The target is CENP-V/GFA domain-containing protein.

Target sequence: MHVTGSCHCGAIRYEAEADPARVALCHCTDCQILSGSAWRASVRVDAADFRVTGEPRVYVKTAASGTRRGQAFCGECGSGLYAFTPADPRVYAIRLGSVDQRAELPPQSQIWCDSAIPWALDVSSLPASPGQ

Starting antibody Fv, with VH and VL each numbered sequentially: VH: QVQLQQSGAEVKKPGESLKISCEASGYTFTDHSIGWVRQMPGKGLEWMGIIYLRASNTRYSPPFQGQVTITADRSITTAYLEWSSLKASDTAMYYCARSFNKDSGGGFDPWGQGTLVTVSS VL: DIQMTQSPDSLAVSLGERATINCESSQTVVNVEDDDDALAWYQQKPGQPPKLLISWASKRESGVPDRFSGSGSGTSFTLTISSLQAEDVAVYYCQQYLLTPYTFGQGTRLEIK

The predicted pose of the binder on its target:
């Protein structure tokens, strides 16, 4: 599936081939803090199928495995865009919120559920407004 | 020293209830989940379910959904596995094991010593 | 559910020789966020609980001898014992921990030939 995306201000743009089966939510506390949300959704793409225009900034964190993981974001508007391994950049985890086709890419799984925020697991019972 | 201490062996009859325990020590209890694993005599390992202590939810493998209940008491850092009505086919060794988290390694480590449950008429 | 299939079911290997145990998953066990394989290997000796040997497909746990190594990615994984010792006689299990239920392989019995 061909996808496109950008940061909020448009300074960074990308295109890729995404597999709808490779979309996941992450509940780890790093993802909560880095996204400013209860979870973060990402889709995995191969580096050969990913092209980026513009120059994102990179913050490096350490995963539970010990792997050093680059977190690419737009330095102008702060949008988180993708994660990768700088030492071996063969795959990218693209932040689903920045993907133009995000409505067609529902998460198929969730990980790090040990740190999931309970109220974030079901929002269907919350009072809702159609707009505004 | 991280330890999981399980309750002692049980000999039961079909239809009886049972609650076995897994007491955790040496770490912050809510930082990890606790999983339960069945090993039938001479058989392999079967993942039964897990309790996520921070999120306060449980997940079961389908064969065990509705057959057992996994709970925990945070005040005494203890997880439980409970049957409301035992069957002879519940005869097995039962292990608890501590799950991974983002600050530790992967997989399940450590494991409890096991609780042998024997159900016979 | 992700099924885990080990091969062989049993094997006999001479002391000092190389033992190889394979594990195959019905679907990928790759953690999308960090691109890590959520796969573990355990050793179980008679009357003992399982002992974690390898996590993240290839990360040897503290205190595990360096003759144990894990390899593979995606759906195909291998545990290798480079020079079999007498104390390595056990049943070995792979486990995926990407998605609940966190399923195990059926086990591989390793014996001295």
């Amino acid at each position: 599936m061909h996808v496109t995306g950008s940061c909020h201000c448009g300074a960074i743009r990308y295109e890729a081939e995404a597999d709808p089966a490779r979309v996941a939510l992450c509940h780890c506390t790093d993802c909560q803090i880095l996204s400013g949300s209860a979870w973060r959704a990402s889709v995995r793409v191969d580096a050969a199928d990913f092209r980026v225009t513009g120059e994102p900034r990179v913050y490096v964190k350490t995963a539970a495995s010990g792997t050093r993981r680059g977190q690419a974001f737009c330095g102008e508007c702060g949008s988180g865009l993708y994660a990768f391994t700088p030492a071996d950049p063969r795959v990218y985890a693209i932040r689903l919120g920045s993907v133009d086709q995000r409505a067609e890419l529902p998460p198929q799984s969730q990980i790090w559920c040990d740190s999931a925020i309970p109220w974030a697991l079901d929002v269907s019972s919350l009072p809702a407004s159609p707009g505004q | 020293q991280v330890q999981l201490q399980q309750s002692g062996a049980e000999v039961k009859k079909p239809g009886e209830s049972l609650k076995i325990s897994c007491e955790a020590s040496g770490y912050t209890f809510t930082d990890h989940s606790i999983g339960w694993v069945r090993q039938m005599p001479g058989k392999g390992l079967e993942w039964m379910g897990i309790i996520y202590l921070r999120a306060s939810n449980t997940r079961y493998s389908p064969p065990f959904q509705g057959q057992v209940t996994i709970t925990a008491d945070r005040s005494i850092t203890t997880a439980y596995l409970e049957w409301s009505s035992l069957k002879a086919s519940d005869t097995a060794m039962y292990y608890c094991a501590r799950s991974f988290n983002k600050d530790s390694g992967g997989g399940f480590d450590p494991w409890g010593q096991g609780t042998l449950v024997t159900v016979s008429s | 559910d992700i099924q885990m299939t080990q091969s062989p079911d049993s094997l006999a290997v001479s002391l000092g020789e190389r033992a190889t145990i394979n594990c195959e998953s019905s679907q990928t066990v790759v953690n999308v966020e960090d691109d890590d394989d959520a796969l573990a290997w355990y050793q179980q000796k008679p009357g003992q609980p399982p002992k974690l040997l390898i996590s993240w497909a290839s990360k040897r746990e503290s205190g595990v001898p360096d003759r144990f190594s894990g390899s593979g990615s995606g759906t195909s994984f291998t545990l290798t014992i480079s020079s079999l010792q007498a104390e390595d006689v056990a049943v070995y299990y792979c486990q995926q921990y990407l998605l609940t239920p966190y399923t195990f392989g059926q086990g591989t019995r390793l014996e001295i030939k």

All structures and outcomes here are computed predictions, with nothing measured in the lab.

## Step 1: VH 99 and VL 32

Were the binder to take on VH S99→M / VL V32→I, the predicted result would be weaker binding. In CDR-H3, VH S99 has no steady contact, and methionine only grazes target D114. In CDR-L1, isoleucine keeps valine's packing on target strand residues S42 and R44 and trades A24 for V43. These modest shifts do not explain the loss. The starting design remains the baseline, the best design so far.

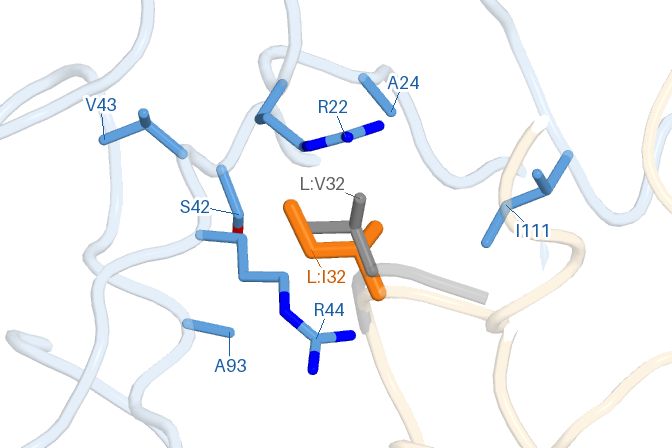
VL V32→I beside target S42, V43 and R44, with the old side chain gray, the new one orange and target residues blue. These views use one predicted model apiece and draw its polar contacts as dashes; the text counts only contacts that most of the models share.

## Step 2: VH 55, VL 28 and 36

Following VH A55→E / VL T28→Q / VL D36→V, the complex is predicted to be less stable. VL D36 hydrogen-bonds to target S65 and T67. Valine still rests against S65 but cannot bond to either hydroxyl, a plausible cost. VH 55 makes only glancing contact and VL 28 nothing steady, before or after, though neither can be cleared of blame. The baseline stands.

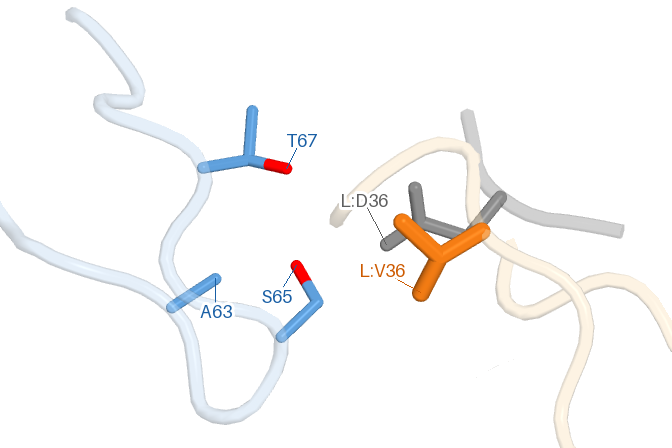
VL D36→V beside target A63, S65 and T67.

## Step 3: VL 36 and 99

VL D36→K / VL L99→Y on the target: a large predicted impairment. Lysine puts a long, positive side chain where aspartate accepts hydrogen bonds from target S65 and T67. Tyrosine adds bulk where VL L99, in CDR-L3, brushes target S109 and Q110. The variant cannot be placed reliably, so its contacts are unknown, but a second setback involving VL 36 suggests that aspartate suits it. Neither substitution is kept.

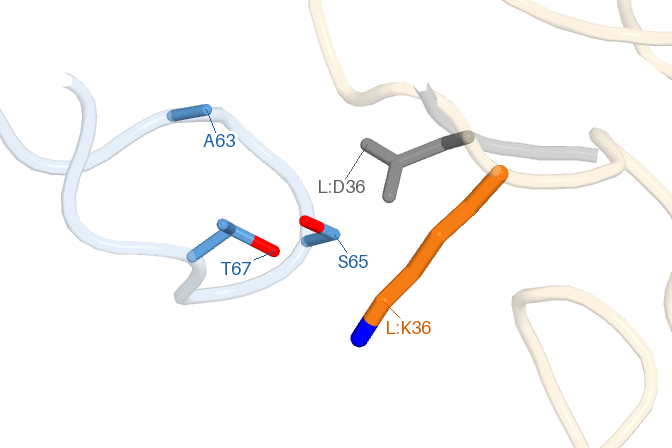
VL D36→K beside target A63, S65 and T67.

## Step 4: VH 100 and 104, VL 31

In the modelled complex, the VH F100→Y / VH S104→G / VL N31→L variant binds less favorably than the baseline. Beforehand, VH F100 lies against target loop residue W112, VL N31 skims target I111 and W112, and VH S104 has no steady partner. Two substitutions thus alter the surroundings of the same tryptophan, but without a dependable structure the cause stays open. All three are dropped.

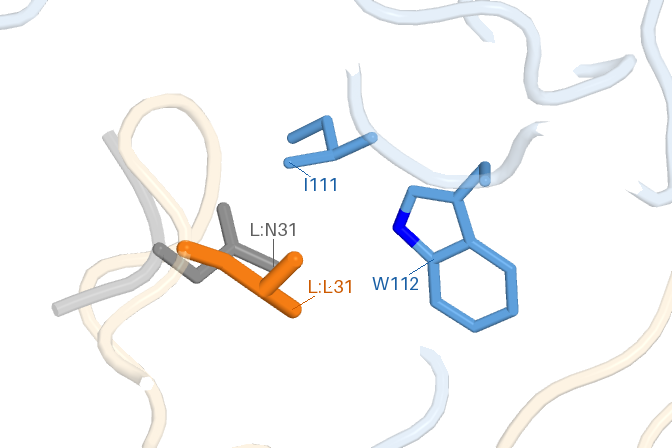
VL N31→L beside target I111 and W112.

## Step 5: VH 102, VL 33 and 98

Relative to the baseline, VH K102→V / VL E33→D / VL L98→H lowers predicted affinity. Valine cannot reproduce the salt bridge from VH K102 to target D30. Aspartate retains the charge that pairs VL E33 with target R40 and R95, with less reach, while histidine adds polarity near target I111. The new arrangement is too uncertain to show which change matters, and none is kept.

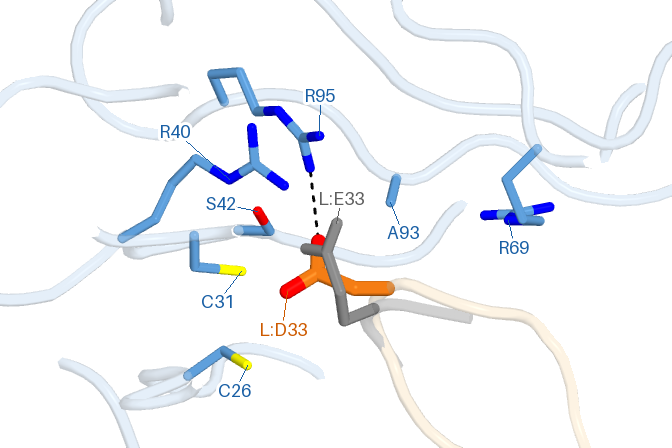
VL E33→D among target C26, C31, R40, R69 and R95.

## Step 6: VH 55 and 59, VL 31

VH A55→D / VH R59→Q / VL N31→Y yields a binder expected to grip the target less firmly. All three original residues touch the target only lightly. The two CDR-H2 substitutions make the binder more negative near target C113 and D114, and tyrosine may crowd target I111 and W112. Repulsion and crowding are only guesses, since no reliable placement emerges. The baseline is unchanged.

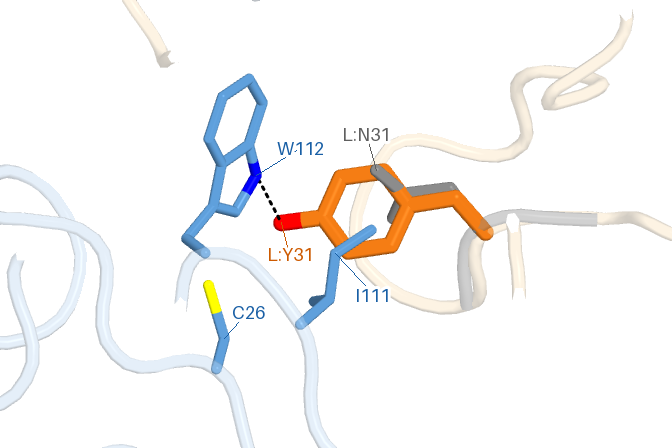
VL N31→Y beside target C26, I111 and W112.

## Step 7: VH 33 and 100, VL 34

Were the binder to adopt VH S33→D / VH F100→P / VL D34→E, the result would be a large loss of predicted binding. VH S33 makes a backbone hydrogen bond with target D114, so an acid here may be repelled. Proline removes the aromatic ring that meets target W112, and glutamate lengthens the side chain paired with target K61. Any of these could hurt, but the new contacts are unresolved. The set is discarded.

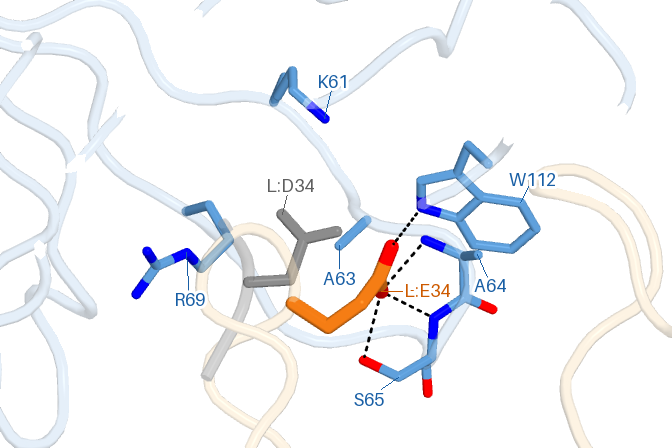
VL D34→E beside target K61, A63 and R69.

## Step 8: VH 101, VL 31 and 33

Following VH N101→P / VL N31→D / VL E33→D, the modelled complex is more stable. VL D31 packs against and hydrogen-bonds to target W112, which asparagine only brushes, and VL A38 joins that packing. A carboxylate is a natural partner for tryptophan's ring NH. The shorter VL D33 loses the salt bridge to target R40, keeps the one to R95 and gains a hydrogen bond to S42. VH P101 only grazes target D114.

Closer engagement of target W112 may explain the gain, though no substitution is isolated. VL E33→D also appears in step 5, so a losing combination need not condemn each member. This variant becomes the baseline.

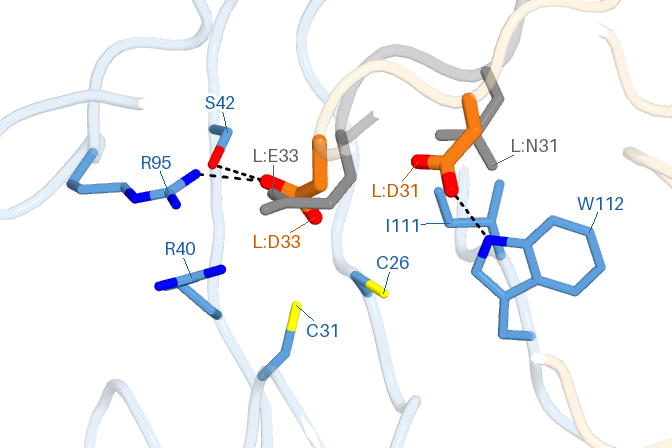
VL E33→D / VL N31→D among target R40, S42, R95 and W112.

## Step 9: VH 59 and 104, VL 34

VH R59→T / VH S104→W / VL D34→S on the target: a steep drop in predicted binding. Serine keeps VL D34's backbone hydrogen bond with target R69 but loses the salt bridge to K61 and the packing on A63 and R69. That is the likeliest cause, as both VH positions make marginal contact at most. However, VH A55 also loses its packing on target A116, and VH D103 its hydrogen bond to target T29. The step 8 baseline stays.

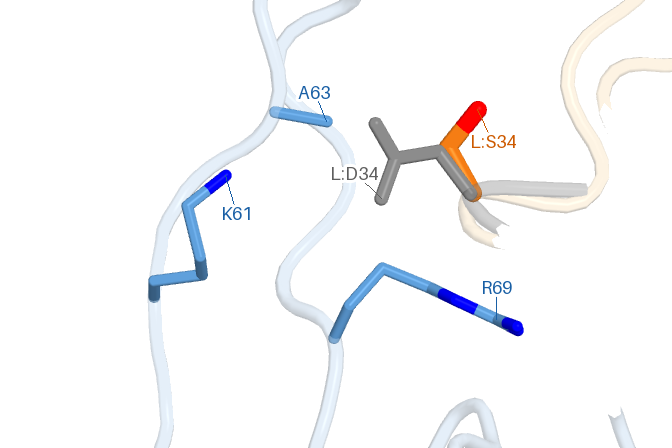
VL D34→S beside target K61, A63 and R69.

## Step 10: VH 33, VL 30 and 34

As modelled, the VH S33→G / VL V30→T / VL D34→E variant binds less favorably than the baseline. VH G33 still bonds to target D114, through backbone, and VL T30 retains the packing on target R44. VL E34 preserves the salt bridge to target K61 but comes close to the like charge of target D30, while VL D36 loses its bond to target T67. Length, as well as charge, therefore seems to matter at VL 34. Nothing is carried forward.

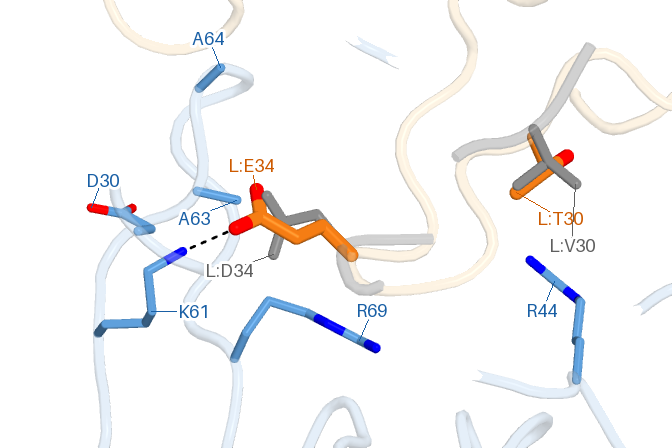
VL D34→E / VL V30→T among target D30, R44, K61 and R69.

## Step 11: VH 99 and VL 57

Against the baseline, VH S99→M / VL A57→G raises predicted affinity. Methionine adds a light touch on target W112 to serine's on D114, and VL 57, in CDR-L2, has no steady contact either way. Elsewhere, VH R54 gains a hydrogen bond to target S115, while bonds to target D114, T29 and R69 are lost. The contacts do not clearly explain the gain. Both substitutions enter the baseline, including the methionine that accompanies a loss in step 1.

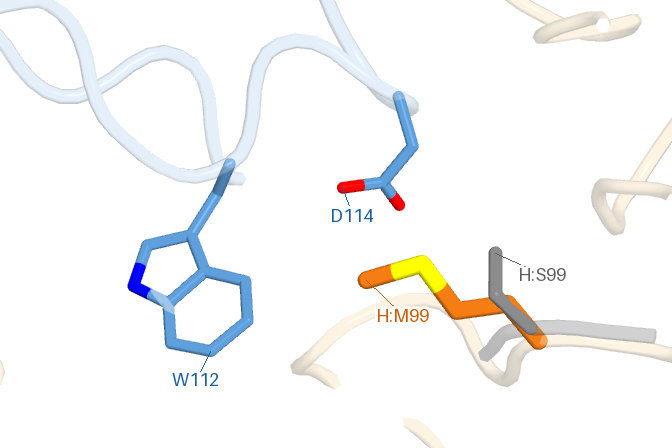
VH S99→M beside target W112 and D114.

## Step 12: VH 100, VL 32 and 98

VH F100→H / VL V32→I / VL L98→I yields a binder predicted to grip the target more firmly. In this baseline VL V32 packs only against target R44, and the larger isoleucine extends along the strand to S42 and V43. VH H100 and VL I98 keep their predecessors' contacts. VH M99 now settles on target W112 and VH R59 on target C113, although VL D33 loses its bond to target S42.

Broader packing is a plausible explanation, and all three substitutions join the baseline. It now holds both substitutions from step 1, which suggests that their value depends on the surrounding residues.

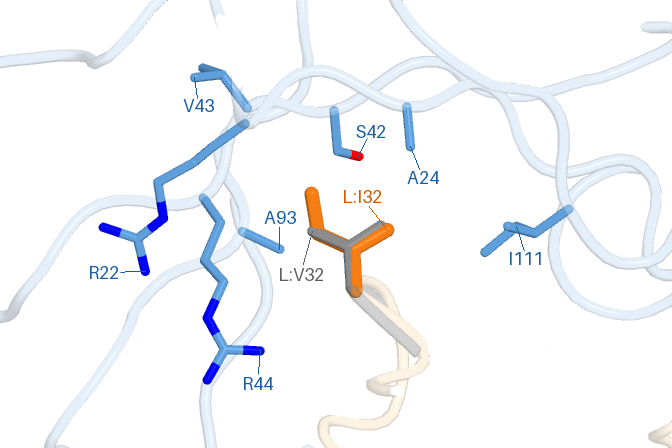
VL V32→I beside target S42, V43 and R44.

## Step 13: VL 31, 32 and 35

Were the binder to take on VL D31→N / VL I32→A / VL D35→G, predicted binding would fall sharply. Asparagine stays against target W112 but loses the hydrogen bond, alanine scarcely reaches the strand, and glycine gives up the salt bridge to target R44. VL D34 also loses its pairing with target K61, perhaps because the loop shifts. The damage cannot be apportioned, and the baseline is retained.

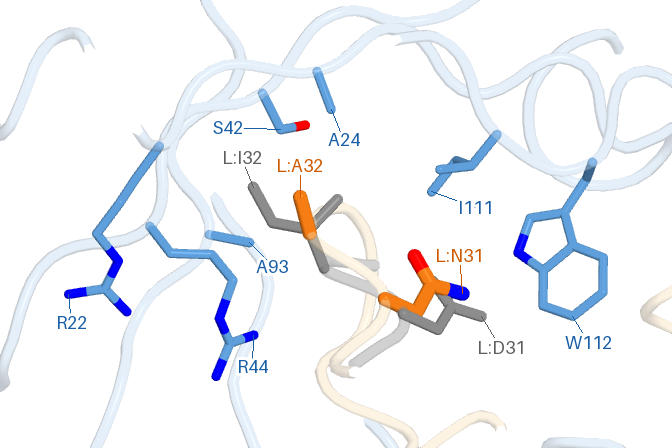
VL I32→A / VL D31→N among target S42, R44, I111 and W112.

## Step 14: VH 103, VL 32 and 35

Following VH D103→V / VL I32→M / VL D35→T, the computed complex is less stable. Valine gains packing on target D30, and methionine extends isoleucine's contacts to target V23 and A24. Threonine, however, cannot keep the salt bridge to target R44. VL D31 also loses packing on target W112, and CDR-H2 loses contacts with target C113 and S115. The extra nonpolar contact apparently fails to cover these losses, and the substitutions are dropped.

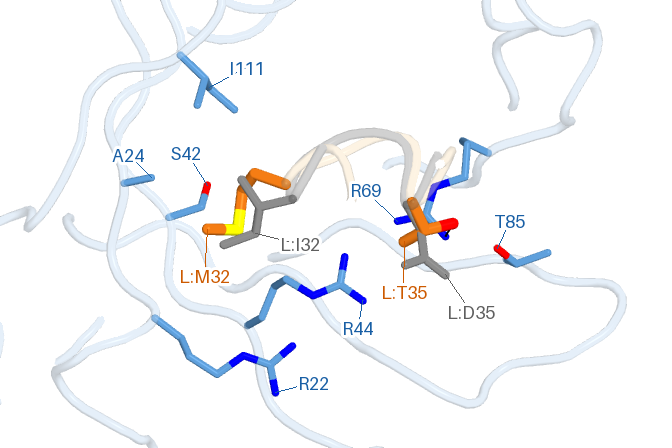
VL I32→M / VL D35→T among target A24, S42, R44, R69 and T85.

## What the target favors

The best design comes from step 12 and is predicted to bind far better than the start. It carries VH S99→M / F100→H / N101→P and VL N31→D / V32→I / E33→D / A57→G / L98→I.

Final sequence: VH: QVQLQQSGAEVKKPGESLKISCEASGYTFTDHSIGWVRQMPGKGLEWMGIIYLRASNTRYSPPFQGQVTITADRSITTAYLEWSSLKASDTAMYYCARMHPKDSGGGFDPWGQGTLVTVSS VL: DIQMTQSPDSLAVSLGERATINCESSQTVVDIDDDDDALAWYQQKPGQPPKLLISWGSKRESGVPDRFSGSGSGTSFTLTISSLQAEDVAVYYCQQYILTPYTFGQGTRLEIK

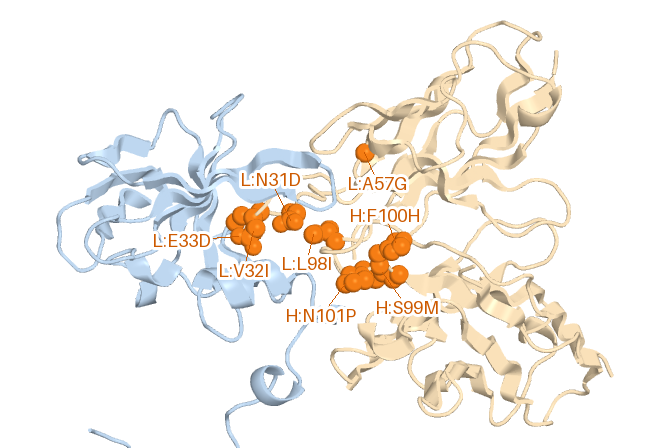
The final complex, with the target pale blue, the binder pale orange and side chains that differ from the start as orange spheres.

The predictions favor a CDR-L1 rich in short acidic side chains. VL D33, D34 and D35 pair with target R95, K61 and R44 respectively, VL D31 hydrogen-bonds to target W112, and VL D36 to target S65 and T67. Among these acids, a branched hydrophobic residue, VL I32, covers the target strand from S42 to R44.

They also favor nonpolar and aromatic side chains around target W112, supplied by VH M99 and VL A38, W56, Y97 and I98. Alongside, VH Y52, R54, A55 and R59 hold the target from C113 to A116.

The predictions argue against removing the acids at VL 34 to 36, lengthening VL 34 toward target D30, placing bulky residues at VL 31, or shrinking VL 32 to alanine. Every step changes several residues, so each preference is an inference that may shift with its neighbors.